# Antibody replacements against a DUF2285 protein

The target is a DUF2285 domain-containing protein from Sphingomonadaceae.

Target sequence: MRTKLLHQAPTGSVVSYDRSHLSLYAALLDAEKAGLDWTDAARTLMGINPAAVGAEECWTSHLERARWIVRDGLGNAILAFGQRE

Starting Fv, numbered sequentially along each chain: VH: EVQLQESGPSLVKPSQTLSLTCSVTGDSIKKRLWSWIRKFPGNKLEYMGYISSSGRTAYHPSLKSRISITRDTSKNQHYLQLSSVTTEDTATYYCANTDKGYWGEGTLVTVSA VL: DIVLTQSPATLSVTPGDSVSLSCRASQSVKDWLHWYQQKSHESPRLLIKYATESMSGIPSRFSGSGSGTDFTLSINSVETEDFGMYFCQQGKDLPFTFGGGTKLEIK

Folding the sequences together gives this model.
């Protein structure tokens, strides 16, 4: 179970943080598709105050990470989802 | 280069409404969150509130009955109104975008009879 | 409200000295603790975010440490341009709060 949201999502190869935050990544992609404003998404989906220092960066990096897992091919998705838990 | 500039009266009488404008150049305000902060005599800073990119506002609980933060995206400006002021509202007022670390120069507002 | 207590209130030092400024929170702010510098007649300048992350363009002599309730801003080999006020700010819970500041002044 994830216990901490990083201020900036990881880069590079898929790591355990990604596997423990797959539901967040899916929710961020759904929010993007629905046109939800980032300040509303940060508050409701990520549990951060959008006025906090660095809140936009936290939002952006996690959304970009979610896109990278899905957009950059089946391999990233297999690595992220291949851990059943 | 992004710049923020506060403007408005430097002297306000008790019981009146303090009204300030923050003018932003070099960036569009419509997709960012904007804050107002004030510094009292004695170097005490208070976060007053914000207006988000979706237009939502949040205010310091002690101010929520008197404060209004609004914006006009076509003018690239956001505004602070603080009603029913007393001498305890004398402070330097700043507008800011905290994520990028941009602050206005600040404007001293004195509340005095 | 989360109270931030900064100490000492004033630090008098000679350029070249190394100093540490303390910020203590009344309850955990995790790493949502930020450090600002404000020189006379200037606006606050964000130095360190998230307790330890230096902002772009900040001299390497500034560093932050701590988590939870106890935080430190360190300045190794103070330069004349560093004199001024230093504030910590918590961004974990509304209302966001600032410490009372530490004045760094020339001895």
């Amino acid at each position: 179970m994830r216990t901490k949201l990083l201020h900036q999502a990881p880069t590079g190869s898929v790591v355990s943080y990604d596997r423990s935050h797959l539901s967040l990544y899916a929710a961020l992609l759904d929010a993007e598709k629905a046109g939800l404003d980032w300040t509303d998404a940060a508050r409701t989906l990520m549990g951060i105050n959008p006025a906090a220092v660095g809140a936009e960066e936290c939002w952006t990096s996690h959304l970009e990470r979610a896109r990278w897992i899905v957009r950059d091919g089946l391999g990233n998705a297999i690595l992220a989802f291949g851990q059943r838990e | 280069e992004v710049q923020l500039q506060e403007s408005g009266p430097s002297l306000v009488k008790p019981s009146q409404t303090l009204s300030l404008t923050c003018s932003v150049t070099g960036d569009s305000i419509k997709k960012r969150l904007w804050s107002w902060i004030r510094k009292f005599p004695g170097n005490k800073l208070e976060y007053m509130g914000y207006i988000s990119s979706s237009g939502r506002t949040a205010y310091h609980p002690s101010l929520k009955s008197r404060i209004s933060i609004t914006r006009d995206t076509s003018k690239n400006q956001h505004y602070l109104q603080l009603s029913s002021v007393t001498t305890e509202d004398t402070a330097t007022y700043y507008c800011a975008n905290t994520d990028k670390g941009y602050w206005g120069e600040g404007t001293l507002v004195t509340v005095s009879a | 409200d989360i109270v931030l207590t900064q100490s000492p209130a004033t630090l008098s030092v000679t350029p070249g000295d190394s100093v540490s400024l303390s910020c203590r929170a009344s309850q955990s702010v995790k790493d949502w603790l930020h450090w600002y510098q404000q020189k006379s007649h200037e606006s606050p300048r964000l130095l360190i975010k998230y307790a330890t992350e230096s902002m772009s363009g900040i001299p390497s002599r500034f560093s932050g440490s701590g988590s939870g309730t106890d935080f430190t801003l360190s300045i190794n080999s103070v330069e004349t341009e560093d004199f001024g006020m230093y504030f910590c700010q918590q961004g974990k819970d509304l209302p966001f709060t600032f410490g009372g500041g530490t004045k760094l002044e020339i001895k």

All structures and binding effects here are model predictions, and experiments might show something different.

## 1. VH D99S

In silico, VH D99S in CDR-H3 should raise affinity over the starting Fv. VH Asp99 hydrogen-bonds to the backbone of target Gly54 but sits near target Glu56, another negative charge. Serine keeps a bond to Gly54 and adds one to the Glu56 backbone, while VH Leu33 gains contact with target Thr39. Relief of repulsion probably helps. This design becomes the reference, the best so far, on which further replacements are made.

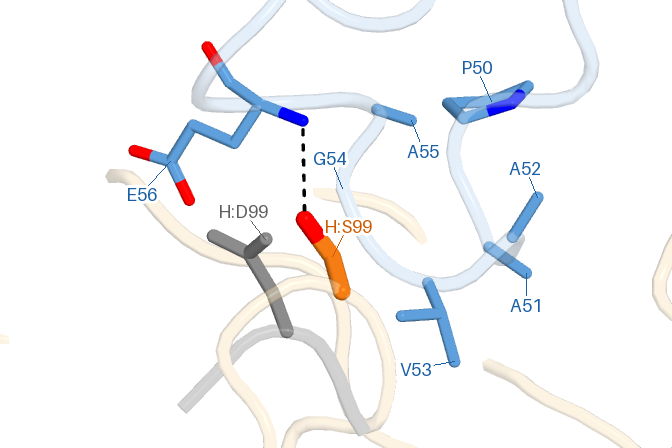
VH D99S near target Gly54 and Glu56, with the old side chain gray, the new one orange and target residues blue. Throughout, dashed lines are the polar contacts of just the one model drawn; the text follows the consensus of the predictions, so the two can differ.

## 2. VL F96Y

The CDR-L3 replacement VL F96Y is predicted to weaken binding. Phenylalanine rests against the target loop at Asn49, Ala51 and Ala52. Tyrosine keeps the alanine contacts and hydrogen-bonds to Asn49 and the Ala52 backbone. Those bonds may not repay the cost of burying a larger, more polar group. The reference stands.

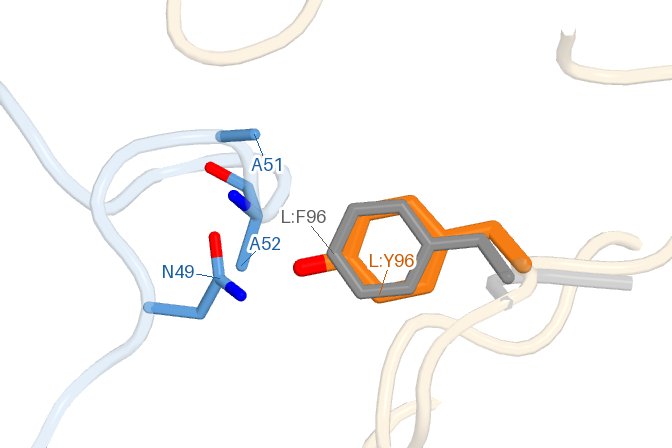
VL F96Y beside target Asn49, Ala51 and Ala52.

## 3. VL Y50K

Following VL Y50K in CDR-L2, the Fv is expected to bind less tightly. Tyrosine lies against target His7 and Gly54 and hydrogen-bonds to the Val53 backbone. Lysine retains only the His7 contact, suggesting that a flexible chain covers this surface less well than a ring. Tyrosine stays.

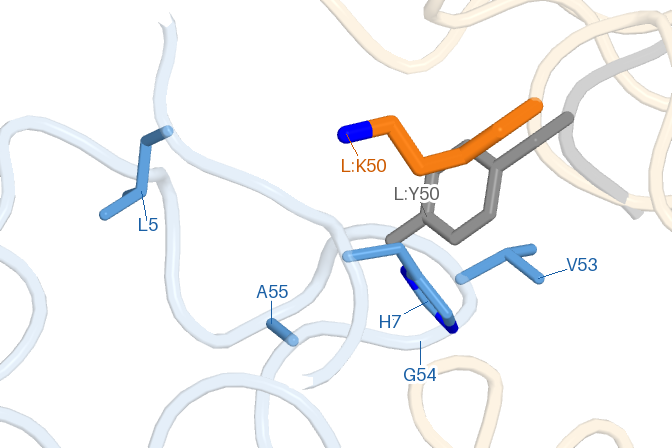
VL Y50K with target His7, Val53 and Gly54.

## 4. VH S99R

With VH S99R in place, predicted binding falls. A positive charge near target Glu56 looks attractive, but arginine only leans against it, forming no salt bridge and losing serine's bonds to the Gly54 and Glu56 backbone. Fit seems to matter more than charge here, and serine is kept.

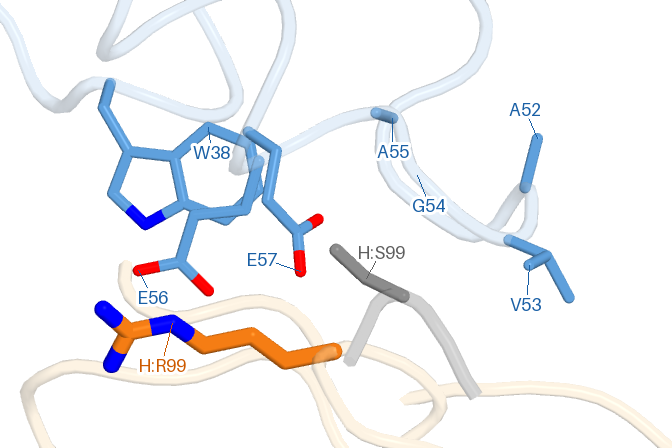
VH S99R near target Gly54 and Glu56.

## 5. VH S53T and VL D31N/H34R/F96Y

In silico, VH S53T with VL D31N/H34R/F96Y should lower affinity sharply. In the reference, VH Ser53 hydrogen-bonds to target Asp37 and Thr39, and VL Asp31 to target His7. VL His34 and Phe96 touch the target's Asn49–Val53 loop. The design has no reliable modelled pose and is dropped. VL F96Y is unfavorable alone, but the blame cannot be divided.

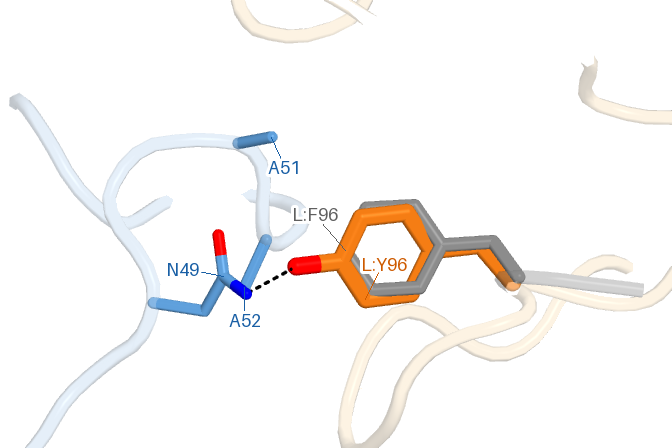
VL F96Y, one replacement in this design, with target Asn49, Ala51 and Ala52.

## 6. VH L33I/Y50K/S52M and VL G91H

The combination VH L33I/Y50K/S52M with VL G91H greatly weakens predicted binding. The original VH residues, in CDR-H1 and CDR-H2, together cover target Thr39, Pro50 and Ala51, while VL Gly91 in CDR-L3 grazes target Ala52. Added bulk and charge may disrupt this fit, but no dependable pose shows how. None is retained.

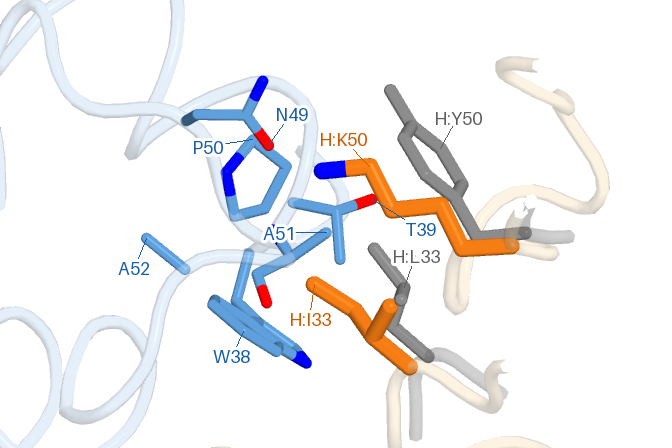
VH L33I/Y50K laid onto the reference pose, near target Thr39, Pro50 and Ala51.

## 7. VH S99Y

Following VH S99Y, the Fv is expected to bind far less tightly. Serine bonds to the backbone of target Gly54 and Glu56, whereas the tyrosine design cannot be placed with confidence. Taken with arginine, this suggests little room for a large side chain. Serine remains.

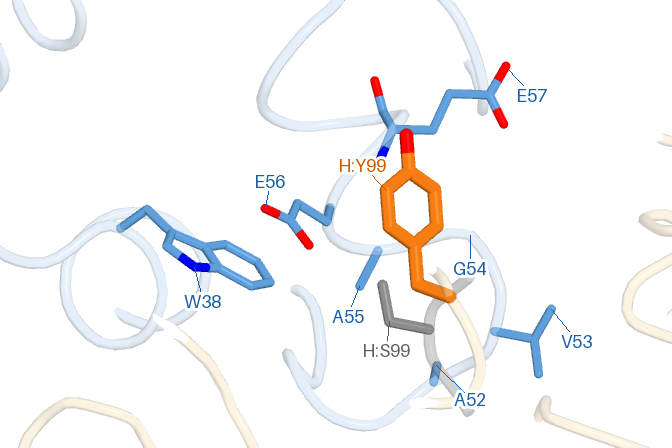
VH S99Y with target Trp38, Gly54 and Glu56.

## 8. VH S53W and VL Y50N/G91M/L94S

With VH S53W and VL Y50N/G91M/L94S in place, predicted binding falls steeply. The design enlarges small residues beside target Asp37 and Ala52, removes the ring on target His7 and Gly54, and shortens the leucine on target Asn49. No trustworthy pose emerges, and any of these could be responsible. The reference is unchanged.

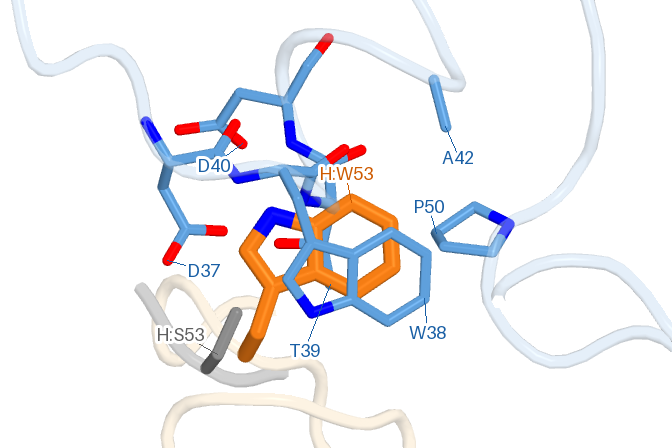
VH S53W laid onto the reference pose, beside target Asp37, Trp38 and Thr39.

## 9. VL L94E

In silico, VL L94E in CDR-L3 should raise affinity. Leucine simply touches target Asn49, while glutamate hydrogen-bonds to it, so a polar partner seems to suit this amide. Elsewhere, VH Arg56 no longer sits close to the like-charged target Arg43, and VL Lys49 loses contact with target Val53. This design becomes the reference.

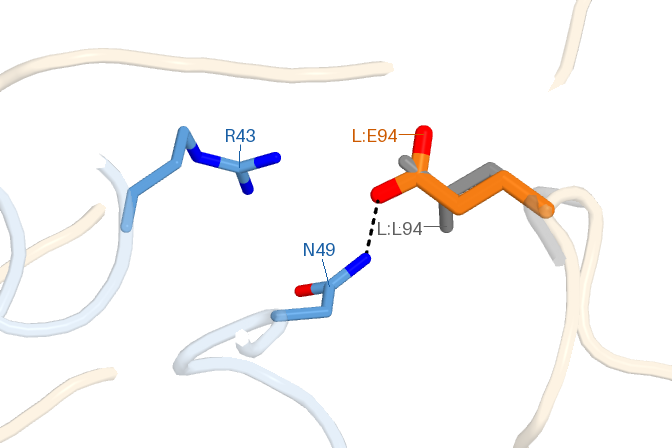
VL L94E beside target Arg43 and Asn49.

## 10. VH L33Y

The CDR-H1 replacement VH L33Y is predicted to weaken binding greatly. Leucine nestles against target Thr39, Pro50 and Ala51, a largely nonpolar patch. Tyrosine may be too large for it, although the pose is too uncertain to confirm crowding. Leucine stays.

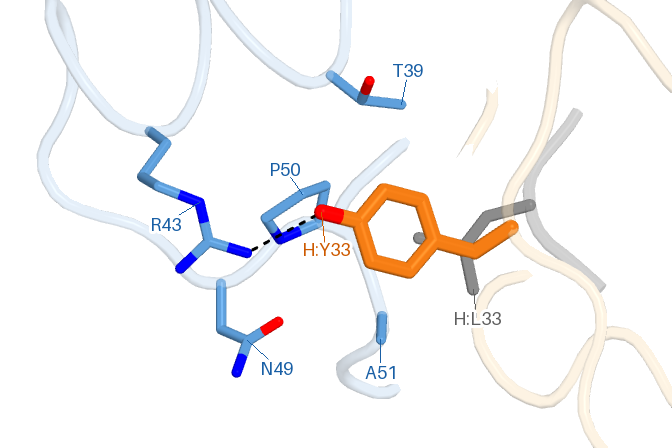
VH L33Y with target Thr39, Pro50 and Ala51.

## 11. VH S53N

Following VH S53N in CDR-H2, the Fv is expected to bind much less tightly. Serine hydrogen-bonds to target Asp37 and Thr39, at the start of a helix. Asparagine keeps only Asp37, and neighboring VH Ser54 loses its backbone bond to that residue. A small hydroxyl may fit best, though these changes hardly explain so large a drop. Serine is kept.

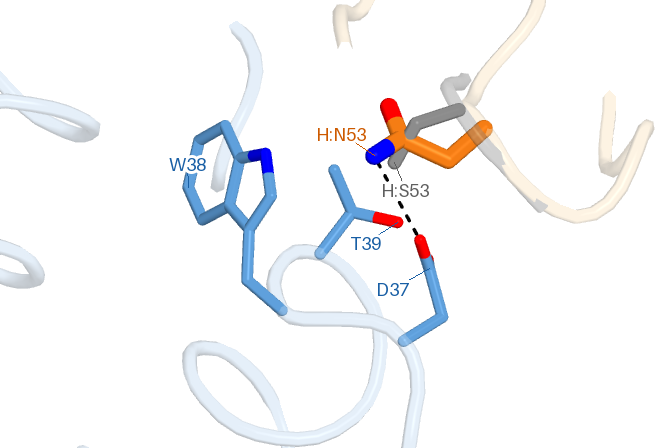
VH S53N beside target Asp37, Trp38 and Thr39.

## 12. VH R32K/T98G and VL D31S/H34V

With VH R32K/T98G and VL D31S/H34V in place, predicted binding rises. VH Lys32 preserves the salt bridge to target Glu56, and VL Val34 the contact with target Val53. VH Gly98 gives up threonine's bond to the target Ala51 backbone, and VL Ser31 lets go of target His7.

Nearby, VH Ser99 gains a hydrogen bond to target Glu56, and VL Trp32 shifts from target His7 toward Ile48 and Ala55. VH Ser54 and VL Tyr50 lose bonds to the target. Smaller side chains may let the surfaces settle together, but no single replacement can take credit. All enter the reference.

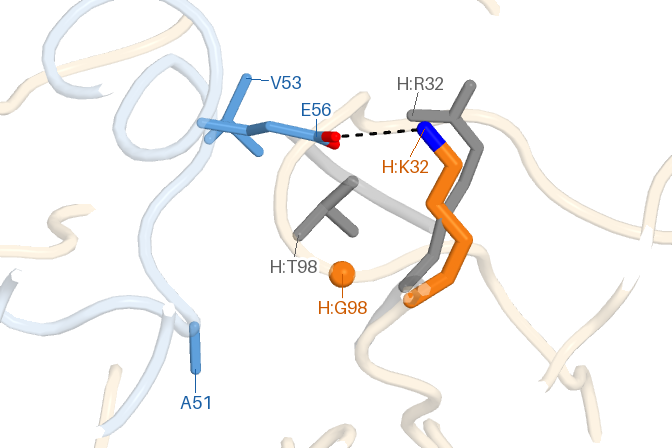
VH R32K/T98G with target Ala51, Val53 and Glu56.

## 13. VH Y50M

In silico, VH Y50M in CDR-H2 should lower affinity. In the reference, tyrosine rests on target Ala51 and hydrogen-bonds to target Arg43. Methionine has neither ring nor hydroxyl and only brushes those residues, which probably explains the loss. Tyrosine remains.

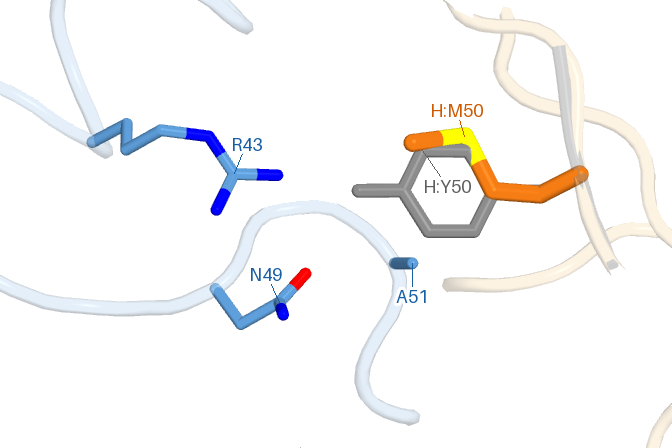
VH Y50M with target Arg43, Asn49 and Ala51.

## 14. VL F96L

The CDR-L3 replacement VL F96L is predicted to strengthen binding. Leucine keeps only target Ala51 from phenylalanine's contacts, and VL Glu94 loses its hydrogen bond to target Asn49. The contacts do not explain the gain, though the order of leucine, then phenylalanine, then tyrosine suggests a preference for a smaller nonpolar group. This design becomes the reference.

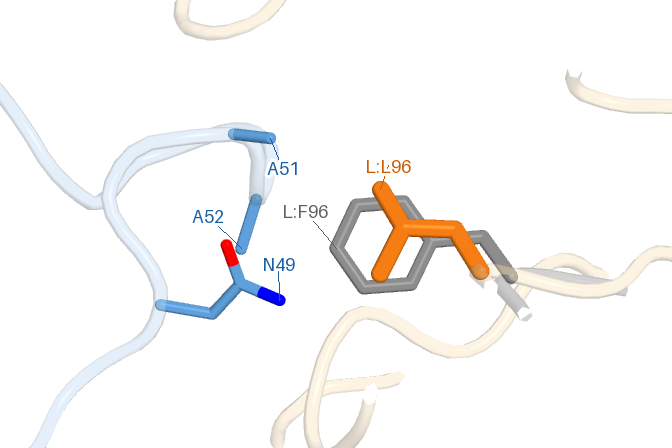
VL F96L beside target Asn49, Ala51 and Ala52.

## 15. VH K31S

Following VH K31S in CDR-H1, the Fv is expected to bind about as tightly as the reference. Both residues hydrogen-bond to target Trp38 through the backbone, so the side chain probably matters little. VH Lys32 gains contact with target Glu56 without evident benefit, and the reference keeps VH Lys31.

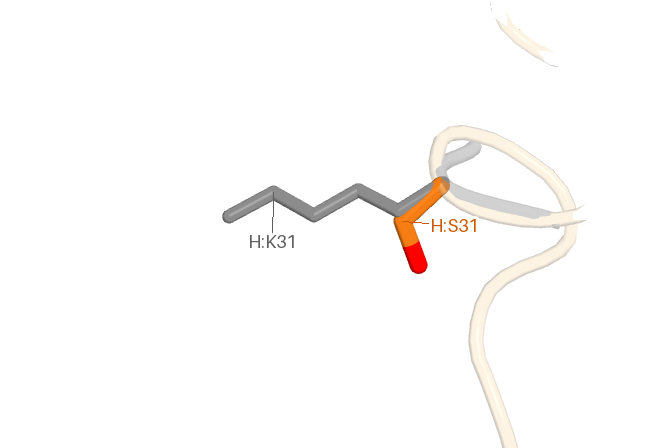
VH K31S, with no target residue close enough to be drawn.

## 16. VL E94N

With VL E94N in place, predicted binding stays about level. In the current reference, glutamate touches target Asn49 and forms a salt bridge with target Arg43. Asparagine trades that bridge for a hydrogen bond to Asn49. VH Tyr50 also loses its bond to Arg43, while VH Lys32 gains contact with target Glu56. These changes may offset one another, so the charge appears optional. Glutamate stays.

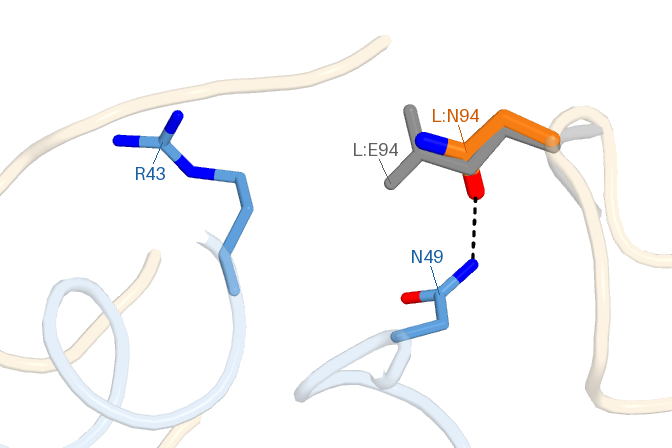
VL E94N beside target Arg43 and Asn49.

## 17. VL G91K

In silico, VL G91K in CDR-L3 should lower affinity sharply. Glycine sits just within reach of target Asn49 and Ala52. Lysine presses on target Ala52 and Val53, and VL Lys49 regains Val53, but VL Trp32 loses target Gly54 and Ala55, and VL Leu96 loses target Ala51. A long, charged chain against this nonpolar loop probably disturbs its neighbors. Glycine is kept.

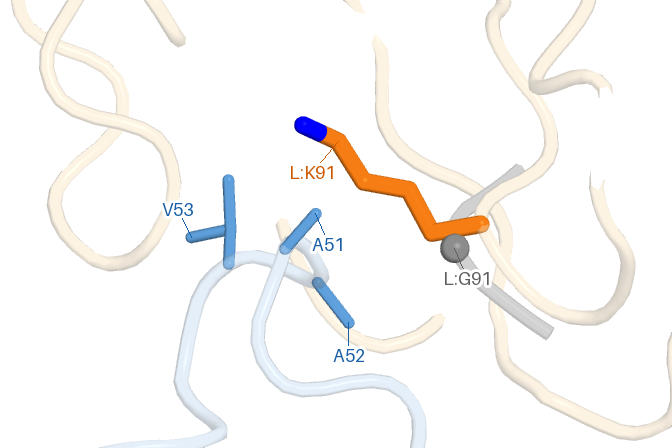
VL G91K with target Ala51, Ala52 and Val53.

## What the predictions favor

The best is design 14, carrying VH R32K/T98G/D99S and VL D31S/H34V/L94E/F96L. Its modelled interface is confident, and its predicted binding is far stronger than that of the starting Fv.

Final sequence: VH: EVQLQESGPSLVKPSQTLSLTCSVTGDSIKKKLWSWIRKFPGNKLEYMGYISSSGRTAYHPSLKSRISITRDTSKNQHYLQLSSVTTEDTATYYCANGSKGYWGEGTLVTVSA VL: DIVLTQSPATLSVTPGDSVSLSCRASQSVKSWLVWYQQKSHESPRLLIKYATESMSGIPSRFSGSGSGTDFTLSINSVETEDFGMYFCQQGKDEPLTFGGGTKLEIK

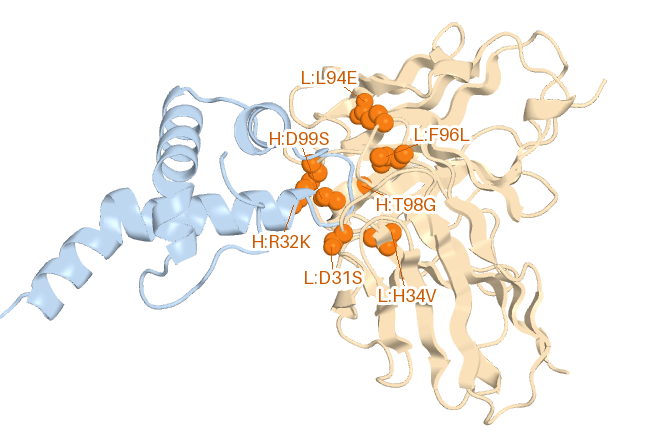
The final complex, with the target pale blue, the binder pale orange and side chains that differ from the start as orange spheres.

At the center, the predictions favor nonpolar cover for the target's Ile48–Gly54 loop. VH Leu33, VH Tyr50 and VL Leu96 meet target Ala51, and VL Val34 and Leu46 meet target Val53. The rings of VL Trp32 and Tyr50 lie against target His7 and Gly54, and glycine at VL 91 leaves the loop room.

Around it, they favor serine at VH 53 beside target Asp37, serine at VH 99 beside target Gly54 and Glu56, and a polar residue at VL 94 near target Arg43 and Asn49. VH Lys32, VH Arg56 and VL Lys49 form salt bridges with target Glu56, Asp40 and Glu57, respectively, though none is tested by removing its charge.

The predictions argue against added bulk at VH 33, 53 and 99 or VL 91 and 96, an acid at VH 99, and loss of either Tyr50 ring. An extra hydrogen bond or a nearby opposite charge appears to help only when the side chain also fits.